Side-chain swaps in a nanobody against 7,8-dihydroneopterin aldolase

The site considered here on 7,8-dihydroneopterin aldolase from Alteromonadaceae mixes aromatic and aliphatic side chains with acidic ones, mostly on loops and helical turns. A binder must cover the greasy groups without stranding the charges and backbone polar atoms that lie between them. All structures and binding outcomes below come from computation, and none has been measured.

Target sequence: MTSPIAHSDRVLIRNLQLDVLIGVYDFERLAPQRVIFEVDLHTDCRPAGLSDNVVDAVNYAQVTDVITKISVASEYQLLEALAEDVATQVLAQFSTVSCIDITIHKPDIMPNDVKVAIAISRTRAAQY

Starting nanobody (VHH): QVQLQESGGGLVQAGGSLRLSCAASAAVSPFFPYGWYRQAPGKERAAAAAATGGGRIYAADSVKGRFTISRDNAKNTVYLQMNSLKPEDTAVYYCAASSDARGEMKYWGQGTQVTVSS

This is the structural model for those sequences.
Amino acid sequence: MTSPIAHSDRVLIRNLQLDVLIGVYDFERLAPQRVIFEVDLHTDCRPAGLSDNVVDAVNYAQVTDVITKISVASEYQLLEALAEDVATQVLAQFSTVSCIDITIHKPDIMPNDVKVAIAISRTRAAQY
Amino acid sequence: QVQLQESGGGLVQAGGSLRLSCAASAAVSPFFPYGWYRQAPGKERAAAAAATGGGRIYAADSVKGRFTISRDNAKNTVYLQMNSLKPEDTAVYYCAASSDARGEMKYWGQGTQVTVSS
């Protein structure tokens, strides 16, 4: 049996490009700008792998739709706030996802090929 | 302390063109946004056109396709080319530049009047 720390199953969403109202400047409210999501959904993939039944898998198309609907409707100033909202909603709606890692890139903001992004990780909170 | 000075305003007939210039007293960081704001009579000052350090351009819907913003870093100068001018473009135009990417344009020019007659 492998250590949980050494190995972790994930469902990956890559290169999810969305046009989002985001940013702290008043002129950033004039038009959406492109952001890019990279998402890791931590889940045990073995039940789906053994059953070959879609009901045992994380529905990554539904996750993508949730992320899209949240992001397109949002007007956050900060990428951190958008990421936090996405993390909260995905963990609430997809019970077999134990942890979500979210990276949001803002690819068009900096000169000289400078890359900026934020990355968060959120684990399902225990009930109190 | 950076000082910004606009020039190129004036009176123009509808359908005409003007080019505004904004000279900076010192180099402004290329990492922060810059833009042109305008304040029409009785209205709040609002962005007309702005650009990020990376070159992403924003324009108010009312000026899209007619106004072009550009920058010459060697001359520390920002430009606004205004074509197909309309009477509703009448305003004081301000050059602005940021210093910290925290949502505030820190440096502002004194403004230049643009008046478009019908």
């Amino acid at each position: 049996m492998t250590s949980p720390i050494a190995h972790s199953d994930r469902v990956l969403i890559r290169n999810l490009q969305l046009d989002v109202l985001i940013g702290v400047y008043d002129f950033e409210r004039l038009a959406p700008q492109r952001v890019i999501f990279e998402v890791d959904l931590h889940t045990d993939c073995r039940p789906a792998g053994l059953s070959d039944n879609v009901v045992d898998a994380v529905n990554y198309a539904q996750v993508t739709d949730v992320i899209t609907k949240i992001s397109v409707a949002s007007e956050y100033q900060l990428l951190e706030a958008l990421a936090e909202d996405v993390a909260t909603q995905v963990l609430a709606q997809f019970s077999t996802v134990s942890c979500i890692d979210i990276t949001i890139h803002k690819p068009d903001i900096m000169p000289n090929d400078v890359k900026v992004a934020i990355a968060i990780s959120r684990t399902r909170a225990a009930q109190y | 302390q950076v000082q910004l000075q606009e020039s190129g305003g004036g009176l123009v007939q509808a359908g005409g063109s003007l080019r505004l210039s904004c000279a900076a007293s010192a180099a402004v960081s290329p990492f922060f946004p810059y833009g042109w704001y305008r304040q029409a009579p009785g209205k709040e000052r609002a962005a007309a056109a702005a650009a990020t350090g990376g070159g992403r351009i924003y324009a108010a819907d009312s000026v899209k396709g007619r106004f072009t913003i550009s920058r010459d870093n060697a001359k520390n100068t920002v430009y606004l080319q205004m074509n197909s001018l309309k009477p509703e473009d009448t305003a004081v135009y301000y050059c602005a530049a940021s210093s910290d990417a925290r949502g505030e344009m820190k440096y502002w020019g004194q403004g230049t009047q643009v008046t478009v007659s019908s």

Numbering is sequential along each chain and follows no antibody scheme. Every swap is in the binder, and each design is built on and compared with the best design so far.

The first design makes the swap P33G in CDR1, where the proline rests against target Y25 and F27. The swap is predicted to be beneficial and is carried forward. Glycine only grazes target Y25, but its neighbors rearrange: binder F32 takes over from F31 against target M110 and P111, and binder T52 gains contact with target F27 as binder A47 loses it. Removing the proline ring probably frees the loop to settle differently.

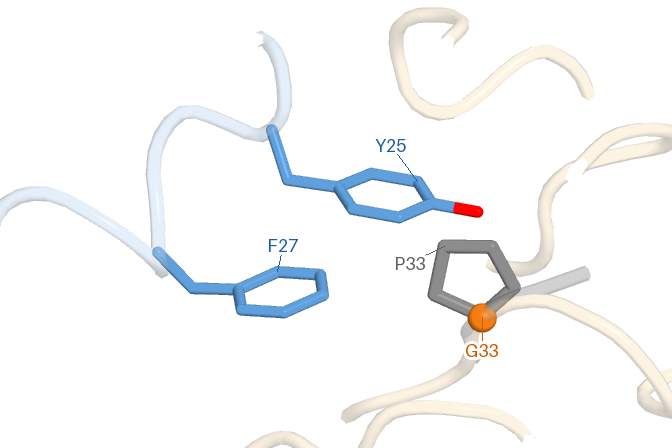
P33G beside target Y25 and F27, with the old side chain gray, the new one orange and target residues blue. These views use one predicted model apiece and draw its polar contacts as dashes; the description keeps to bonds found in a majority of the models.

T52K replaces a CDR2 threonine that touches target F27 and I109 and hydrogen-bonds to the backbone of target D108. This design is a much poorer predicted binder. Lysine reaches target Y25, forms a salt bridge with E28 and hydrogen-bonds to Q33, but it also approaches the like charge of target K106. The D108 bond disappears, as does the backbone bond from binder G54 to target I109. Repulsion and lost backbone pairing appear to outweigh the gains.

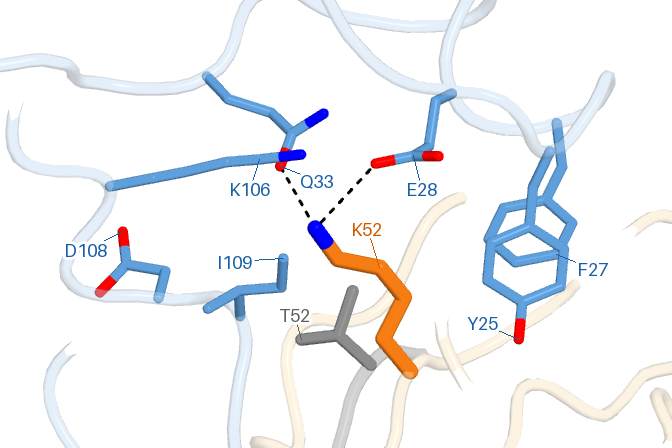
T52K among target Y25, F27, E28, Q33, K106, D108 and I109.

G54K adds a side chain to the CDR2 glycine whose backbone pairs with that of target I109. The swap is computed to be strongly unfavorable. Lysine lies against target D108 and hydrogen-bonds to the backbone of target P107, but the I109 pairing is gone. Close approach of the two backbones may require glycine here.

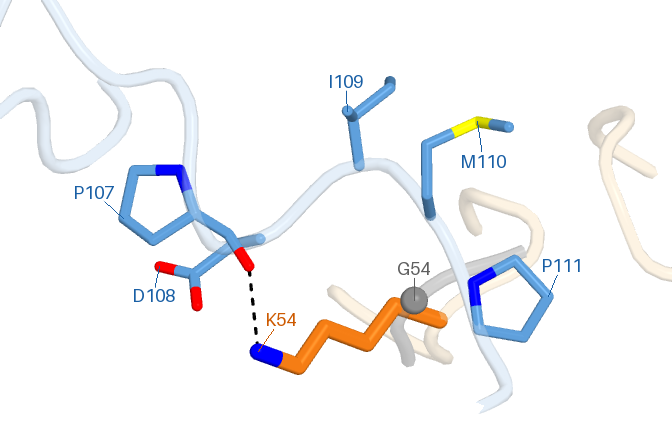
G54K beside the target segment from P107 to P111.

In A50F+R56N, both in CDR2, the original alanine contacts target F27 and the arginine hydrogen-bonds to the backbone of target P32. The pair is predicted to destabilize the complex severely. No reliable bound arrangement emerges, so crowding by the new ring cannot be distinguished from loss of the arginine's reach.

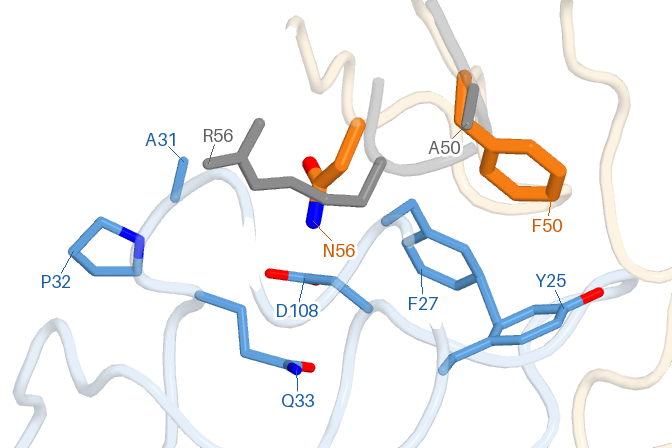
A50F+R56N with target Y25, F27, A31, P32, Q33 and D108.

F32T+S98R changes the CDR1 phenylalanine covering target M110 and P111 and the CDR3 serine beside target Y25. Together the swaps are expected to hurt substantially. Threonine keeps M110 and hydrogen-bonds to Y25 but gives up P111, while arginine still lies against Y25. Added polarity at position 32, or bulk and charge at 98, could be responsible.

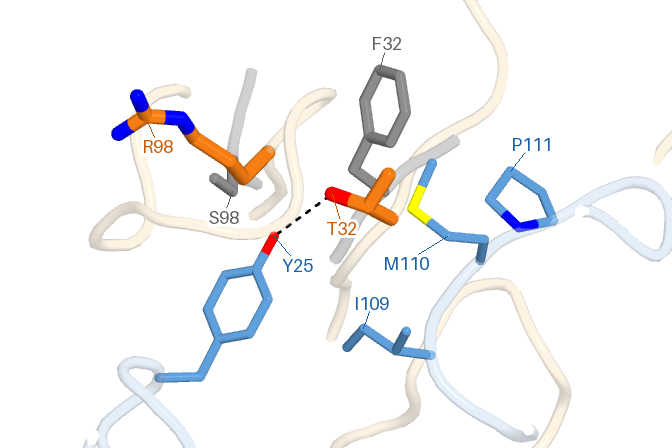
F32T+S98R near target Y25, I109, M110 and P111.

F31L+S98V alters a CDR1 phenylalanine that now only brushes target P111, along with the same serine next to target Y25. The combination is predicted to be highly deleterious. The modelled placement is too uncertain to supply contacts or to implicate either swap individually.

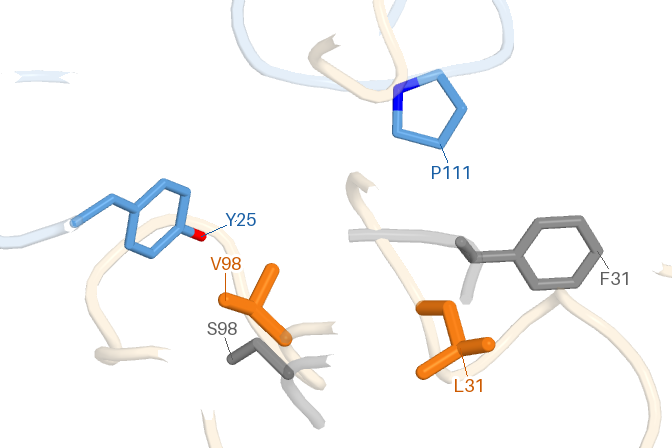
F31L+S98V with target Y25 and P111.

G53Y puts an aromatic ring on another CDR2 glycine that pairs, backbone to backbone, with target I109. The result is a far poorer predicted binder. Its binding geometry is unresolved, although a large side chain could plausibly hold the backbones apart or distort the turn.

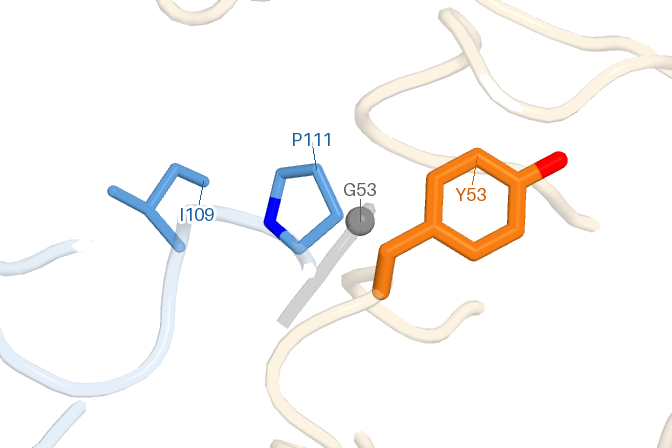
G53Y beside target I109 and P111.

S98K changes only the CDR3 serine that contacts target Y25. The swap is computed to be very unfavorable, and the nanobody cannot be placed with confidence. Arginine, valine and lysine all exceed serine in size and lack its hydroxyl, which suggests a preference for a small polar residue, though only lysine is tested alone.

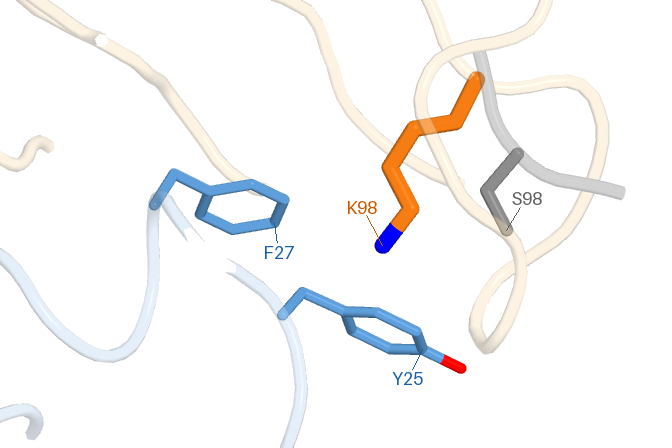
S98K near target Y25 and F27.

F32V shrinks the CDR1 side chain lying on target M110 and P111. It is predicted to stabilize the complex and joins P33G in the best design so far. Valine retains M110 and exchanges P111 for target I109. A compact, branched hydrocarbon seems to fit this nonpolar patch better than a broad ring.

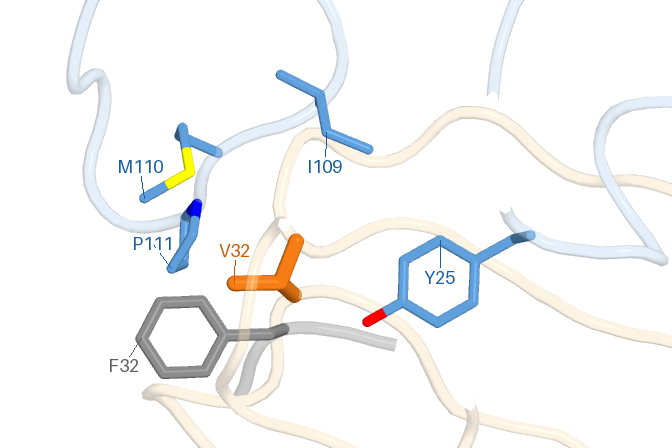
F32V with target Y25, I109, M110 and P111.

A59G removes the methyl group from a CDR2 alanine in marginal contact with target L30. The swap is predicted to be neutral and is not kept. Glycine is equally peripheral, so the methyl probably contributes little.

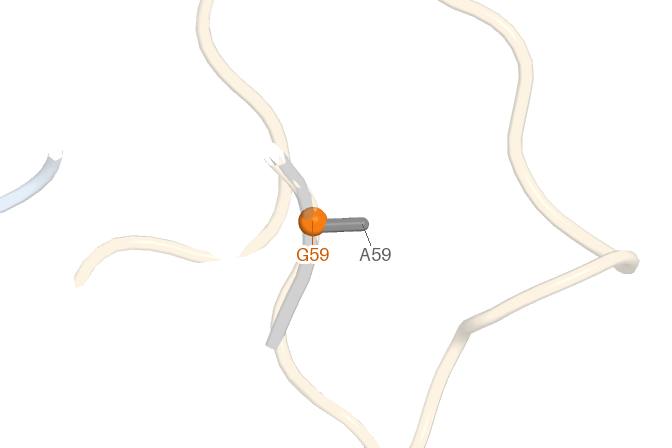
A59G, with no target residue close enough to be drawn.

V32I+Y58V changes the valine on target I109 and M110 and a CDR2 tyrosine that spans target F27, E28, L30 and A31 and hydrogen-bonds to Q33. This design is a poorer predicted binder. Isoleucine preserves the contacts at position 32, whereas V58 reaches only L30, and binder R56 now touches target Q33. Lost aromatic coverage is the likelier cause, although the swaps are not separated.

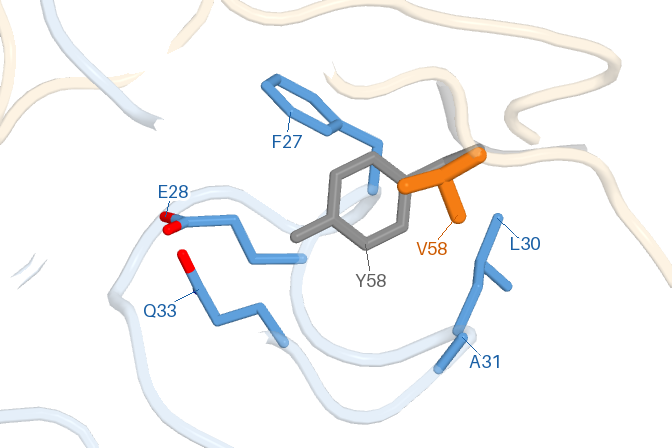
Y58V facing target F27, E28, L30, A31 and Q33.

T52K returns, now alongside V32, replacing the threonine that touches target I109 and bonds to the backbone of target D108. It is again expected to hurt greatly, this time without a dependable bound structure. The agreement across both backgrounds suggests that a long cation is unsuited to this position.

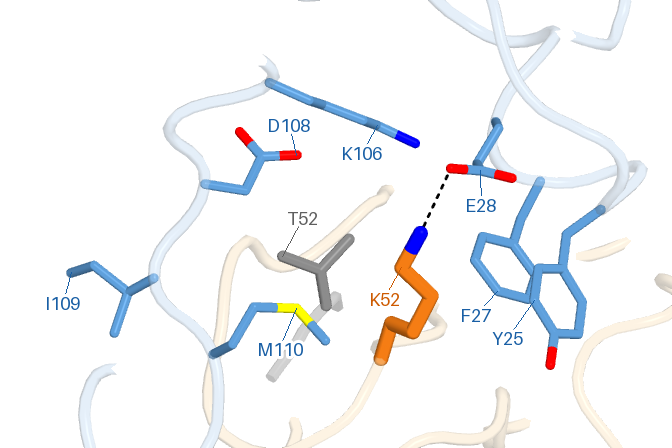
T52K amid target Y25, F27, E28, K106, D108, I109 and M110.

T52L+G53I places aliphatic side chains at adjacent CDR2 positions, where threonine bonds to the backbone of target D108 and glycine to that of I109. A large destabilization of the complex is predicted. The new contacts cannot be established, but leucine has no hydroxyl and isoleucine restricts the backbone, so either could disrupt those bonds.

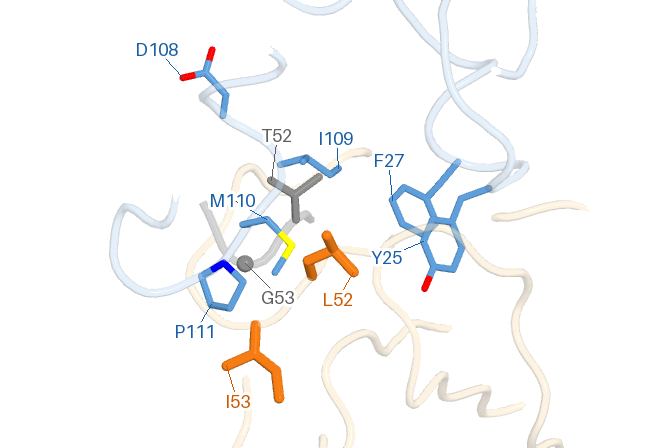
T52L+G53I with target Y25, F27 and D108 through P111.

P30S+Y58F replaces a CDR1 proline at the edge of target P111 and removes the hydroxyl from the tyrosine that hydrogen-bonds to target Q33. The pair is computed to be favorable, and both swaps are carried forward. Phenylalanine still covers target F27, E28, L30 and A31 and now rests against Q33, while the backbone of binder G33 gains a hydrogen bond to target Y25. S30 remains marginal. The tyrosine hydroxyl thus appears dispensable, but the gain could come from ring packing, a freer CDR1 or both.

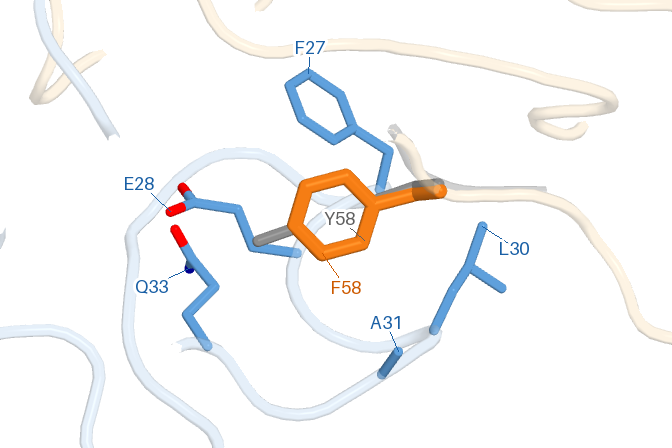
Y58F facing target F27, E28, L30, A31 and Q33.

G103M lengthens a CDR3 residue that skims target V24 and Y25. Predicted binding is essentially unchanged, and the swap is dropped. Methionine engages those residues no more closely. Binder V32 and A101 gain contacts with target Y25 and I109, respectively, and binder S98 hydrogen-bonds to Y25, yet these additions bring no evident benefit.

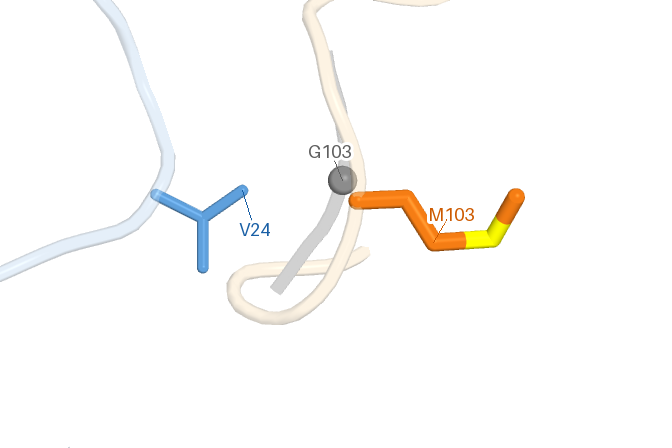
G103M near target V24.

V32T+G53Y changes the valine on target I109 and M110 and the glycine paired with the I109 backbone. The design is predicted to be strongly deleterious. Threonine trades its nonpolar contacts for a hydrogen bond to target Y25, and tyrosine leans on target P111. The backbone bond at position 53 vanishes, along with those from binder G54 to target D108, I109 and M110. Given its effect alone, G53Y may be enough to explain the loss.

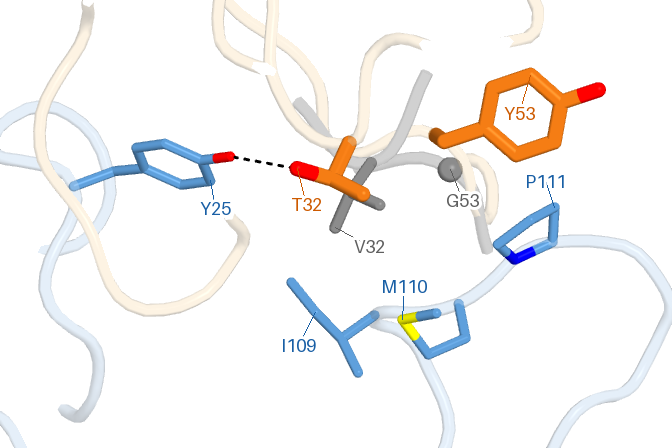
V32T+G53Y with target Y25, I109, M110 and P111.

A50L enlarges the CDR2 alanine that meets target F27. It yields a much poorer predicted binder, with no trustworthy bound geometry. Together with the design containing A50F, this suggests that the target ring needs the room that alanine leaves.

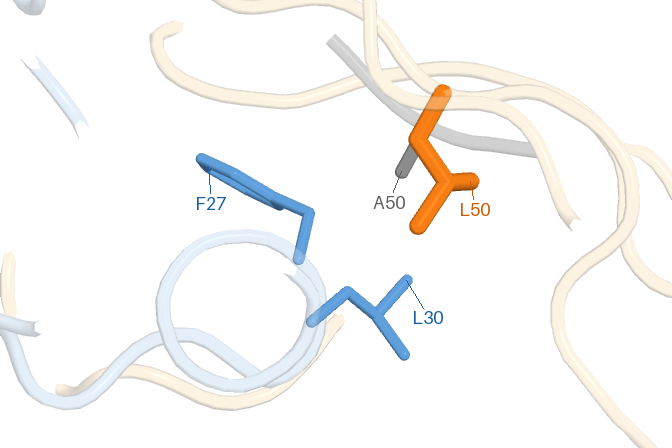
A50L beside target F27 and L30.

S29W+V32M changes a CDR1 serine on the fringe of target P111 and N112 and the valine on target I109 and M110. The pair is expected to hurt. Tryptophan gains contact with N112, but methionine shifts from I109 to P111 while keeping M110, and binder G54 loses its backbone bond to target D108. Added contact at the rim apparently fails to offset these central losses, though neither swap is isolated.

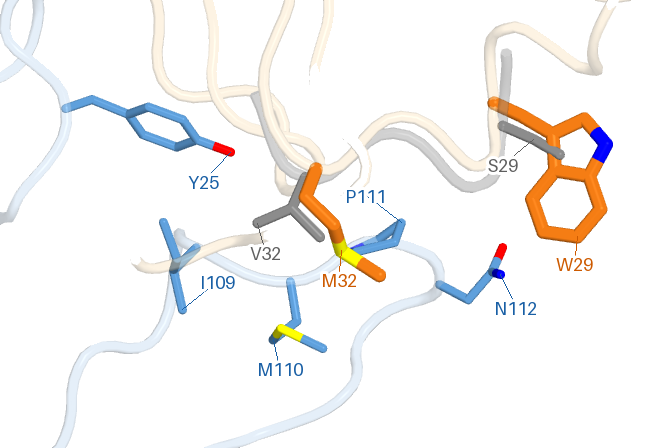
S29W+V32M with target Y25 and I109 through N112.

The best design overall carries P30S+F32V+P33G+Y58F. It is a far better predicted binder than the starting nanobody, and its interface is modelled with confidence.

Final sequence: QVQLQESGGGLVQAGGSLRLSCAASAAVSSFVGYGWYRQAPGKERAAAAAATGGGRIFAADSVKGRFTISRDNAKNTVYLQMNSLKPEDTAVYYCAASSDARGEMKYWGQGTQVTVSS

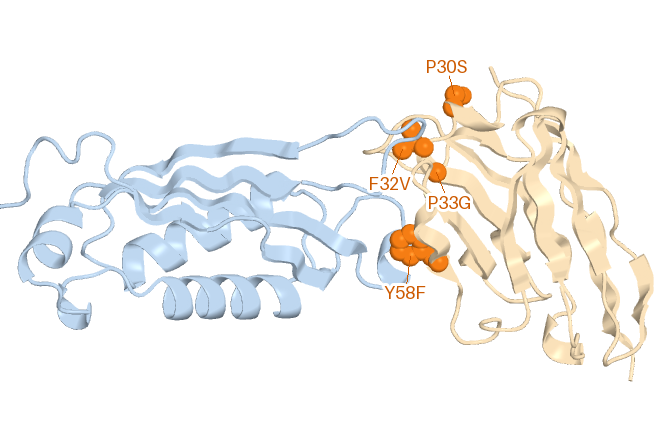
The final complex, with the target pale blue, the binder pale orange and side chains that differ from the start as orange spheres.

The predictions favor a binder whose CDR2 lies directly along the backbone of target D108 to M110, using threonine at position 52 and glycines at 53 and 54. Around target F27 they favor a small alanine at binder position 50 and an aromatic ring at 58, which needs no hydroxyl. In CDR1, valine at 32 suits target I109 and M110 and glycine is preferred to proline at 33, while in CDR3 a small serine at 98 suits target Y25. The modelled interface also includes contacts that no swap tests, among them binder Y37 hydrogen-bonded to target D26, binder R102 in a salt bridge with target E80, and binder M105 against target Y25 and F27.

The predictions disfavor added bulk at binder positions 50, 52 to 54 and 98, including lysines that might seem to complement the target's nearby acids. Single swaps at the peripheral positions 59 and 103 make little predicted difference. Overall, they favor close fit and intact backbone hydrogen bonds over the extra contacts that larger side chains offer.